# Editing a nanobody against a NIPSNAP domain-containing protein

The target was a NIPSNAP domain-containing protein from Micrococcaceae.

Target sequence: MTVLPEMIATDTSERTTWMRRYTLEPSLADQFVQFLSQEVFPAREGRGFTIESVWLDSDKSQLTWFVSRLGSSAEFAEAEQAWEDSEERAEIFAGKPQFVTGKDVREVIRLR

Starting nanobody, numbered sequentially along the chain: DVQLVESGGGLVNPGGSLRLSCAASGRTKSIKAVGWFRQAPGKEREFVVAIDSDGVKYDAVSLEGRFTISRDNAKNTVYLQINSLRPEDTAVYYCASRISSLSYSYSDESDYDYWGQGTLVTVSS

In silico complex, binder last:
């Protein structure tokens, strides 16, 4: 019996993925990585986001990460808005320094 | 709803400076970015500068360094400092806010949901 591995799951469910690239304040890069890992990513995961991968340039100048969620682009946008507007996010970010000095974000299609 | 009121426009000499203010009221916690745009007589409105809720700034490349945005969260007010004013800076300056956190570009006026009435800056020639 042949399992059609991804066809039914891939063809019957849509997943939306965004790339987020941050330019970091150099003196705060390590603190930011820890903050994301310990507080931001778990909170997003609790809201149905999947943190696909997280990458830091070798000189720590830029951090690039990919976040996805089951659903259409419109459903992702709704969930992103709910996260951005949430009291939980406000509490997590309260009192934090300005880690990020630049952003480049875009929707992407996963190829592998 | 979000309401935006610009102030600080006026007549200035070339080489002078002005600080414009954009005071926000209403559902201000929903604001994800504030941008400044300008429209000279007979021209299309163009992007000047923006600041997002994380403090990240976005500048129009052509205006290099003469336009500085800042924010006072306690007052729900965003400022535009304009230095070294030139006659071609004569325009109505608008602030605008967006509430969507997903944006490919902060320079696209169609992505801004609420707009102020504008404040006129005139640079004498």
């Amino acid at each position: 019996m042949t399992v059609l591995p991804e066809m039914i799951a891939t063809d019957t469910s849509e997943r939306t993925t965004w790339m987020r690239r941050y330019t970091l304040e150099p003196s705060l890069a390590d603190q930011f990585v820890q903050f994301l890992s310990q507080e931001v990513f778990p909170a997003r995961e609790g809201r149905g986001f999947t943190i696909e991968s997280v990458w830091l340039d070798s000189d720590k100048s830029q951090l690039t990460w990919f976040v996805s969620r089951l659903g259409s682009s419109a459903e992702f946008a709704e969930a992103e808005q709910a996260w951005e507007d949430s009291e939980e996010r406000a509490e997590i970010f309260a009192g934090k320094p300005q880690f990020v000095t630049g952003k480049d974000v875009r929707e992407v299609i996963r190829l592998r | 709803d979000v309401q935006l009121v610009e102030s600080g426009g006026g007549l200035v000499n070339p080489g002078g400076s002005l600080r414009l203010s954009c005071a926000a009221s209403g559902r201000t916690k929903s604001i994800k970015a504030v941008g400044w745009f300008r429209q000279a007589p007979g021209k299309e409105r163009e992007f000047v500068v923006a600041i997002d809720s994380d403090g990240v700034k976005y500048d129009a490349v052509s205006l290099e360094g003469r336009f500085t945005i800042s924010r006072d969260n306690a007052k729900n007010t965003v400022y535009l400092q304009i230095n070294s004013l030139r006659p071609e800076d004569t325009a109505v300056y608008y602030c605008a806010s967006r509430i969507s956190s997903l944006s490919y570009s902060y320079s696209d006026e169609s992505d801004y949901d609420y707009w102020g009435q504008g404040t006129l800056v005139t640079v004498s020639s």

All structures and binding effects described here were computed rather than measured.

## S30L+Y58V

The first candidate replaced the binder's Ser30, a CDR1 residue with no persistent target contact, and Tyr58, which grazed target Lys103 from CDR2. It came out far behind the starting design in the prediction and could not be placed reliably on the target. Losing the aromatic ring may have left Lys103 less well supported, although Leu30 could also have been responsible.

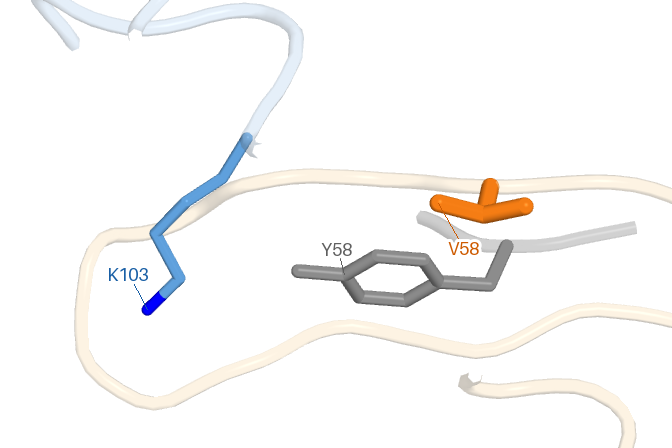
Y58V beside target Lys103, with the old side chain in gray, the new one in orange and the target in blue. These views use one predicted model apiece and draw its polar contacts as dashes; the description keeps to bonds found in a majority of the models.

## S100D+L102G

In CDR3, Ser100 lightly touched target Gln81, while Leu102 nestled against target Trp18, Phe76, Ala77 and Glu80. The prediction put this candidate far behind the start, with no dependable binding geometry. Glycine probably left a largely hydrophobic patch uncovered, and aspartate may have been unwelcome beside the target's acidic helix.

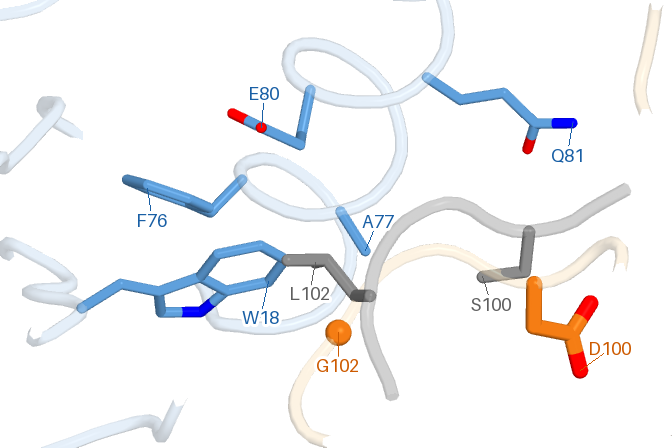
L102G+S100D with target Trp18, Phe76, Ala77, Glu80 and Gln81.

## Y58H+Y104L

Two binder tyrosines changed together: Tyr58, at the edge of target Lys103, and Tyr104, which rested on target Arg106. This candidate also fell far behind in the prediction, and its placement was uncertain. Both replacements offered less aromatic surface to these long, basic side chains, which may have contributed.

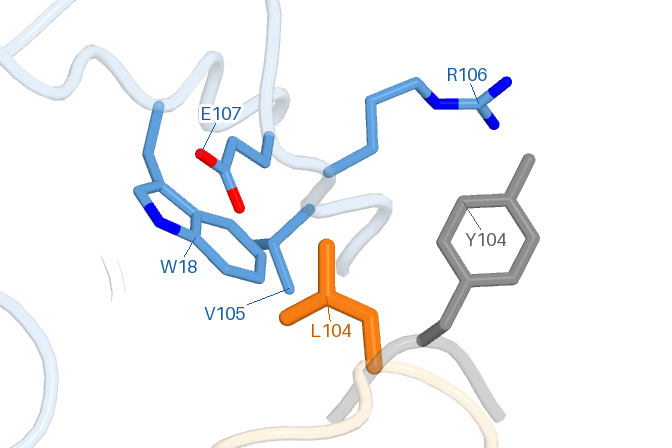
Y104L overlaid on the earlier pose, with target Trp18, Val105, Arg106 and Glu107.

## D52P+Y58F+S103T

Binder Asp52 formed a salt bridge with target Lys103, whereas Tyr58 and Ser103 only brushed target Lys103 and Val105, respectively. Changing all three left the candidate far behind the start in the prediction, without a credible complex. Proline was a plausible cause, since it removed the bridging charge and restricted the backbone, but its effect was not isolated.

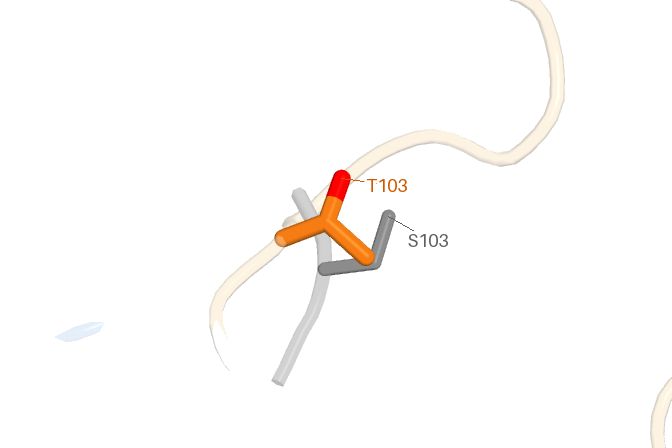
S103T overlaid on the earlier pose, with no target residue close enough to draw.

## S100R+S103G

These edits replaced two marginal CDR3 serines, Ser100 beside target Gln81 and Ser103 beside target Val105. The candidate came out ahead in the prediction and became the current lead, carrying both edits forward.

Arg100 still only grazed Gln81, and Gly103 lightly touched target Trp18 and Val105, but binder Ser101 gained packing against target Glu80. Arginine may have complemented the helix's negative charge without forming a salt bridge, or glycine may have let the loop settle differently.

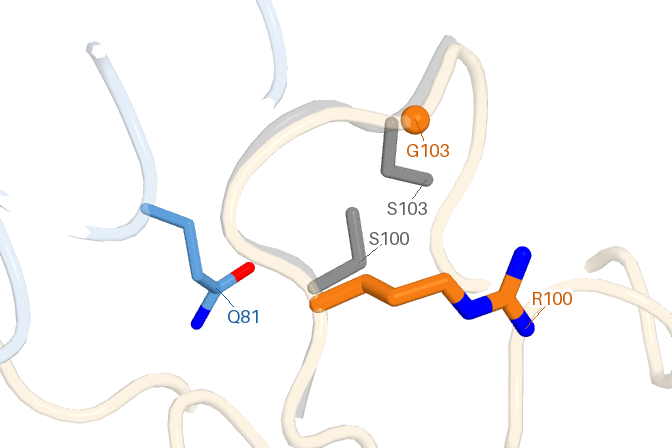
S103G+S100R with target Gln81.

## L102I+Y104W

In the current lead, Leu102 lay against target Trp18, Phe76, Ala77 and Glu80, and Tyr104 against target Trp18, Arg106 and Glu107. The edited binder finished far behind in the prediction, and no reliable pose emerged. Both edits preserved the broad chemistry, so shape may have mattered: isoleucine branches nearer the backbone than leucine, and tryptophan needs more room than tyrosine.

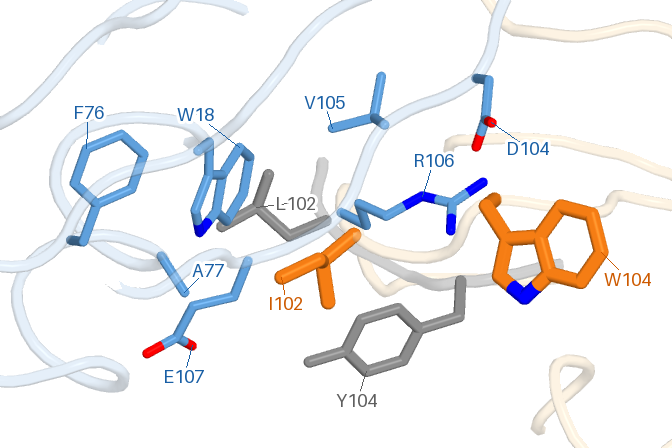
L102I+Y104W with target residues including Trp18, Phe76, Ala77 and Arg106.

## D52E+D54A+I99M

Binder Asp52 and Asp54 both paired with target Lys103, and Asp54 also bridged to target Arg89. Binder Ile99 made a backbone hydrogen bond to target Gln81. In the prediction, the candidate came out far behind the current lead, with its contacts unresolved. Removing one carboxylate and extending the other probably disturbed the salt bridges, though a cost from methionine could not be excluded.

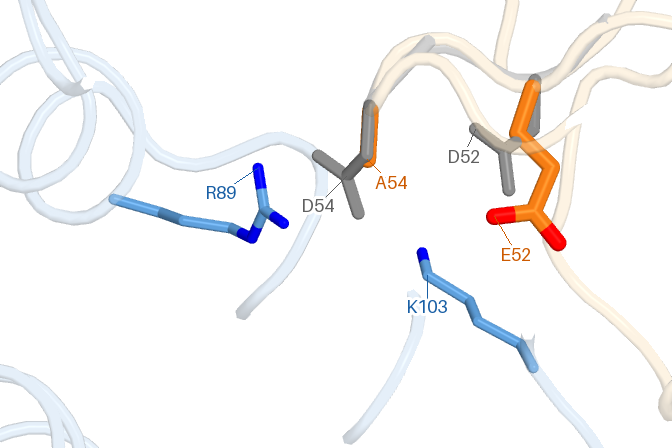
D54A+D52E overlaid on the earlier pose, with target Arg89 and Lys103.

## Y58F+G103P+D111E

Binder Tyr58 skimmed target Lys103, Gly103 skimmed target Trp18 and Val105, and Asp111 had no regular partner on the target. Together, the edits came out ahead in the prediction, and all three entered the current lead.

Phe58 now packed against Lys103, Pro103 just reached Trp18, and Glu111 remained outside the interface. Binder Tyr104 gave up packing on Trp18 and gained it on Lys103 and Val105. Proline may have stiffened CDR3 in a useful shape, while phenylalanine may have suited the lysine's hydrocarbon stem. The result also suggested that Y58F had not driven the earlier loss with D52P+Y58F+S103T.

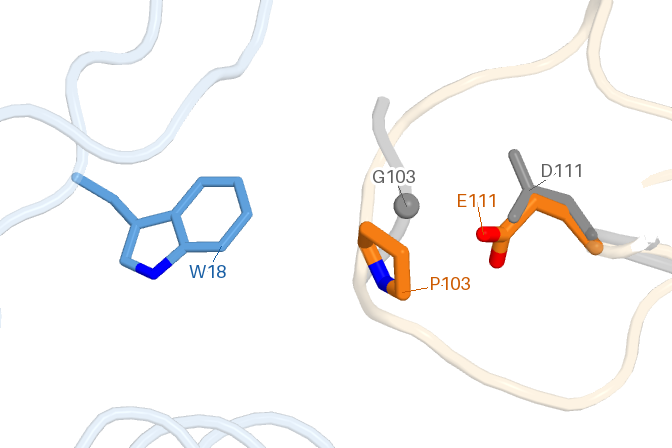
G103P+D111E with target Trp18.

## D52E+V56R

Within CDR2, Asp52 formed its salt bridge to target Lys103, and Val56 lay across target Val100, Gly102 and Lys103. This pair of edits landed far behind in the prediction and gave no trustworthy complex. Arginine plausibly crowded a close-fitting site and repelled the lysine. D52E had now appeared in two large setbacks, although never alone.

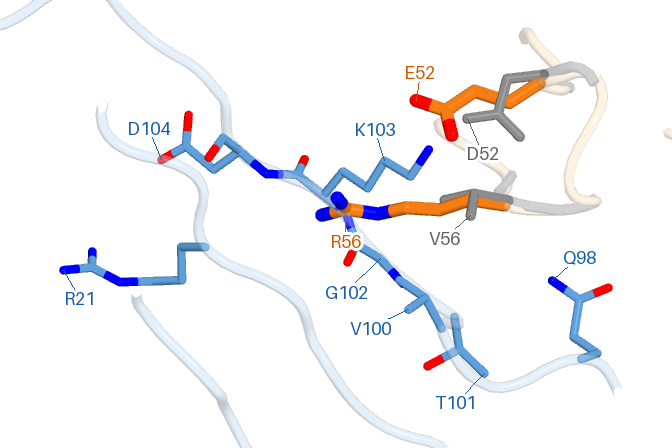
V56R+D52E overlaid on the earlier pose, with target residues including Val100, Thr101, Gly102 and Lys103.

## A33G+P103G

Glycine replaced both binder Ala33, which made no lasting target contact, and Pro103, which lightly touched target Trp18. The candidate came out behind the current lead in the prediction.

Gly33 made no lasting contact either, and Gly103 brushed target Val105. Binder Tyr104 lost its packing on target Lys103 and Val105 and returned to Arg106. This partial reversal supported the idea that proline positioned the neighbouring tyrosine, though A33G may have carried its own cost.

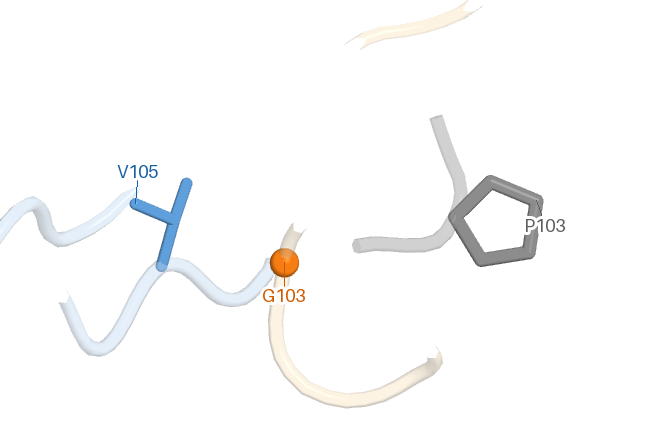
P103G with target Val105, the old binder overlaid on the new pose.

## D54E+G55A+S101A

Binder Asp54 bridged to target Arg89 and Lys103 and, like Gly55, made a backbone hydrogen bond to target Gln98. Binder Ser101 packed against target Glu80 and Gln81, with a backbone hydrogen bond to Gln81 and another hydrogen bond to Glu84. The prediction placed the candidate far behind.

Glu54 kept both salt bridges but lost the Gln98 bond, which Ala55 retained. Ala101 preserved the serine's contacts except the Glu84 bond, and binder Tyr104 no longer packed on Lys103. The missing hydrogen bonds and packing may explain why retaining the charges was not enough.

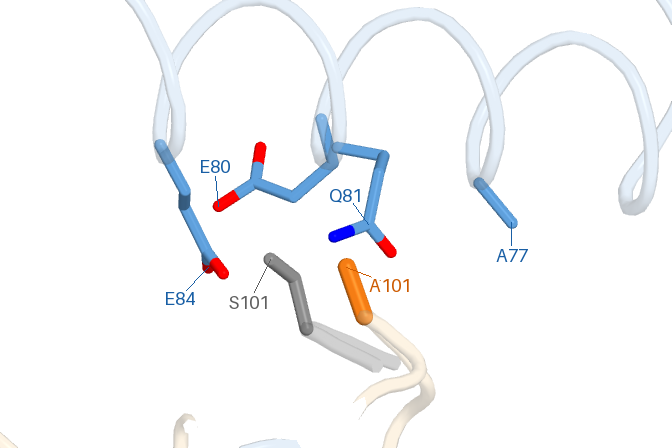
S101A with target Ala77, Glu80, Gln81 and Glu84.

## D54I+F58S

Both edited binder residues met target Lys103: Phe58 through packing, and Asp54 through a salt bridge, alongside its links to target Arg89 and Gln98. The candidate trailed far behind in the prediction, with no well-defined binding mode. Stripping away both a countercharge and a ring probably left the lysine poorly accommodated.

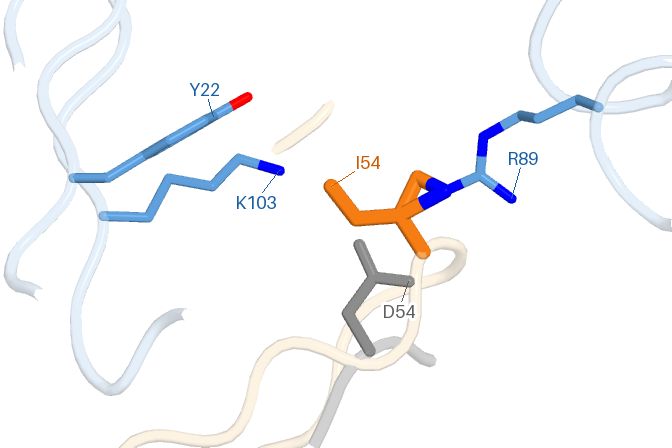
D54I with target Tyr22, Arg89 and Lys103.

## F58D+S101Y

Here the edits fell on binder Phe58, against target Lys103, and Ser101, against target Glu80, Gln81 and Glu84. Again the result was far behind in the prediction, and new contacts could not be assigned. Tyrosine may have been too large so near the helix, while aspartate, despite its complementary charge, lacked the ring's packing surface.

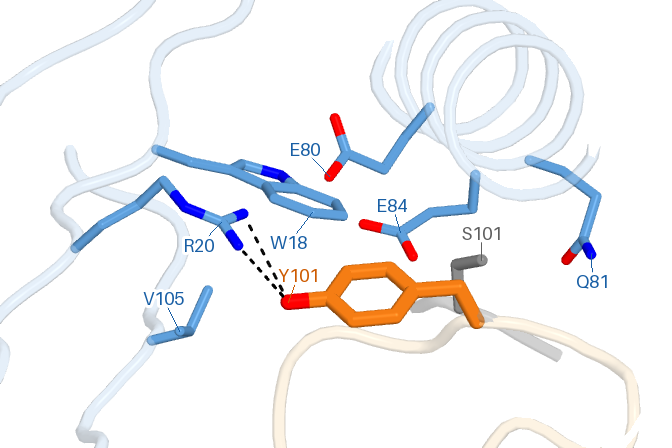
S101Y with target residues including Trp18, Glu80, Gln81 and Glu84.

## V34T+I99N

Binder Val34 had no consistent target contact, and Ile99 was linked to target Gln81 by a backbone hydrogen bond. With these two polar replacements, the candidate came out ahead in the prediction and became the current lead.

Thr34 stayed off the interface, Asn99 kept the backbone bond, and binder Ser101 ceased packing on Gln81 while remaining hydrogen-bonded to it. These contacts did not explain the gain.

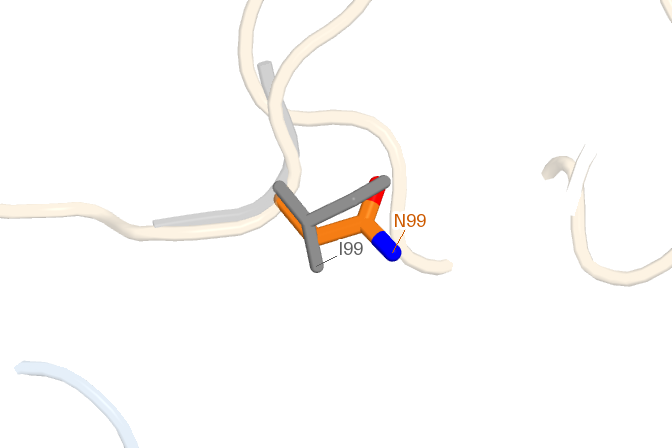
I99N, with no target residue close enough to draw.

## G55P+S101H+Y104Q

In the current lead, Gly55 grazed target Gln98, Ser101 bonded to target Gln81 and rested on Glu84, and Tyr104 covered target Lys103 and Val105. The three edits put the candidate far behind in the prediction, without a convincing pose. Proline could have strained the CDR2 turn, histidine could have crowded the helix, and glutamine offered less packing surface.

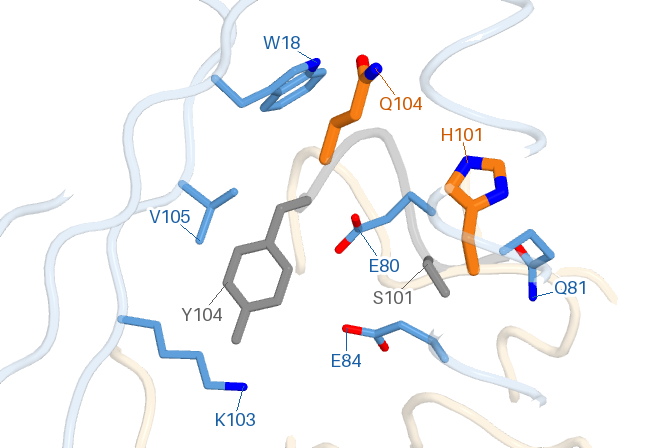
S101H+Y104Q overlaid on the earlier pose, with target residues including Gln81, Glu84, Lys103 and Val105.

## F58Y+N99R+Y104Q

Binder Phe58 now touched target Lys103 only lightly, Asn99 held the backbone bond to target Gln81, and Tyr104 lay on target Lys103 and Val105. Their replacement came out far behind the current lead in the prediction.

Tyr58 kept the light contact, but Arg99 lost the hydrogen bond and merely brushed Gln81. Gln104 packed only against Val105, and binder Leu102 lost its packing on target Phe76. The pattern suggested a poorer fit along CDR3, without singling out either edit there.

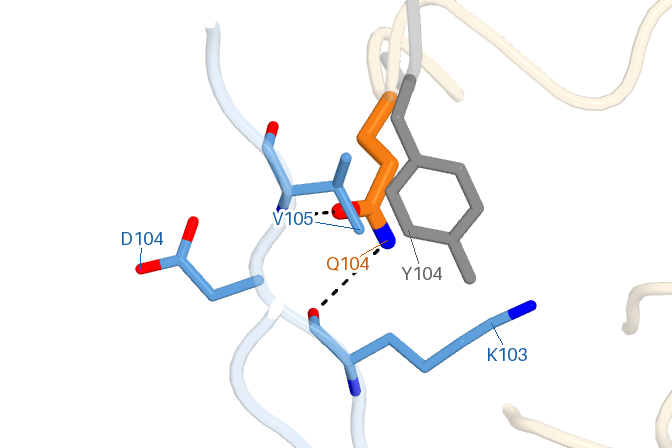
Y104Q with target Lys103, Asp104 and Val105.

## G55T+S101H

This candidate enlarged binder Gly55, beside target Gln98, and Ser101, which contacted target Gln81 and Glu84. It ended far behind in the prediction, with an uncertain position on the target. The result was consistent with limited room at one or both sites, although neither was edited alone.

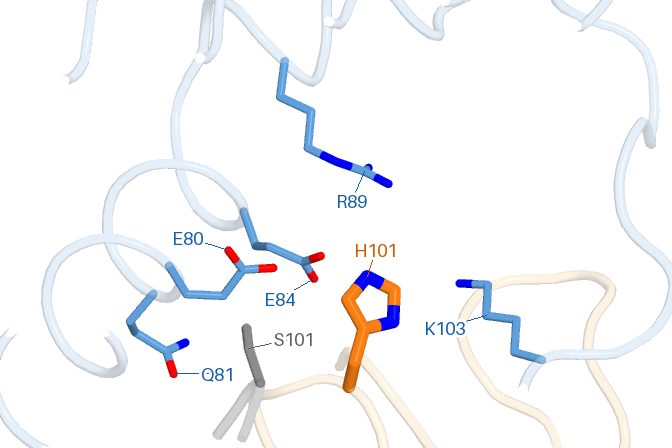
S101H overlaid on the earlier pose, with target residues including Glu80, Gln81 and Glu84.

## V34T+Y58F+I99N+S100R+S103P+D111E

The best design overall was the lead established by V34T+I99N. With its accumulated edits, it came out far ahead of the start in the prediction and had a confidently modelled interface.

Final sequence: DVQLVESGGGLVNPGGSLRLSCAASGRTKSIKATGWFRQAPGKEREFVVAIDSDGVKFDAVSLEGRFTISRDNAKNTVYLQINSLRPEDTAVYYCASRNRSLPYSYSDESEYDYWGQGTLVTVSS

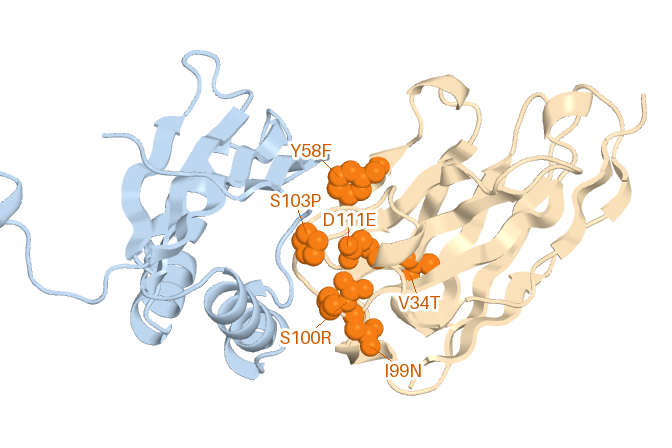
The final complex, with the target in pale blue, the binder in pale orange and side chains that differ from the start as orange spheres.

In CDR2, the predictions favored short acidic side chains, with Asp52 and Asp54 pairing with target Lys103 and Asp54 also reaching target Arg89 and Gln98. They retained Gly55 in the turn and a compact, hydrophobic Val56 against target Val100, Gly102 and Lys103. In CDR1, Lys32 packed on target Glu84 and paired with Asp85, but was never varied.

In CDR3, they favored a backbone hydrogen bond from Asn99 to target Gln81, a small, polar Ser101 against the same helix, Leu102 on target Trp18, Phe76 and Glu80, and an aromatic Tyr104 over target Lys103 and Val105, probably positioned by binder Pro103.

Because edits always came in groups, preferences at single positions remained inferences. The predicted gains came from adjusting residues around the main contacting side chains while preserving those side chains themselves. The predictions argued against removing or lengthening the binder's bridging aspartates, enlarging Gly55, Val56 or Ser101, losing the six-membered ring at position 58, or reshaping Leu102 and Tyr104, even conservatively.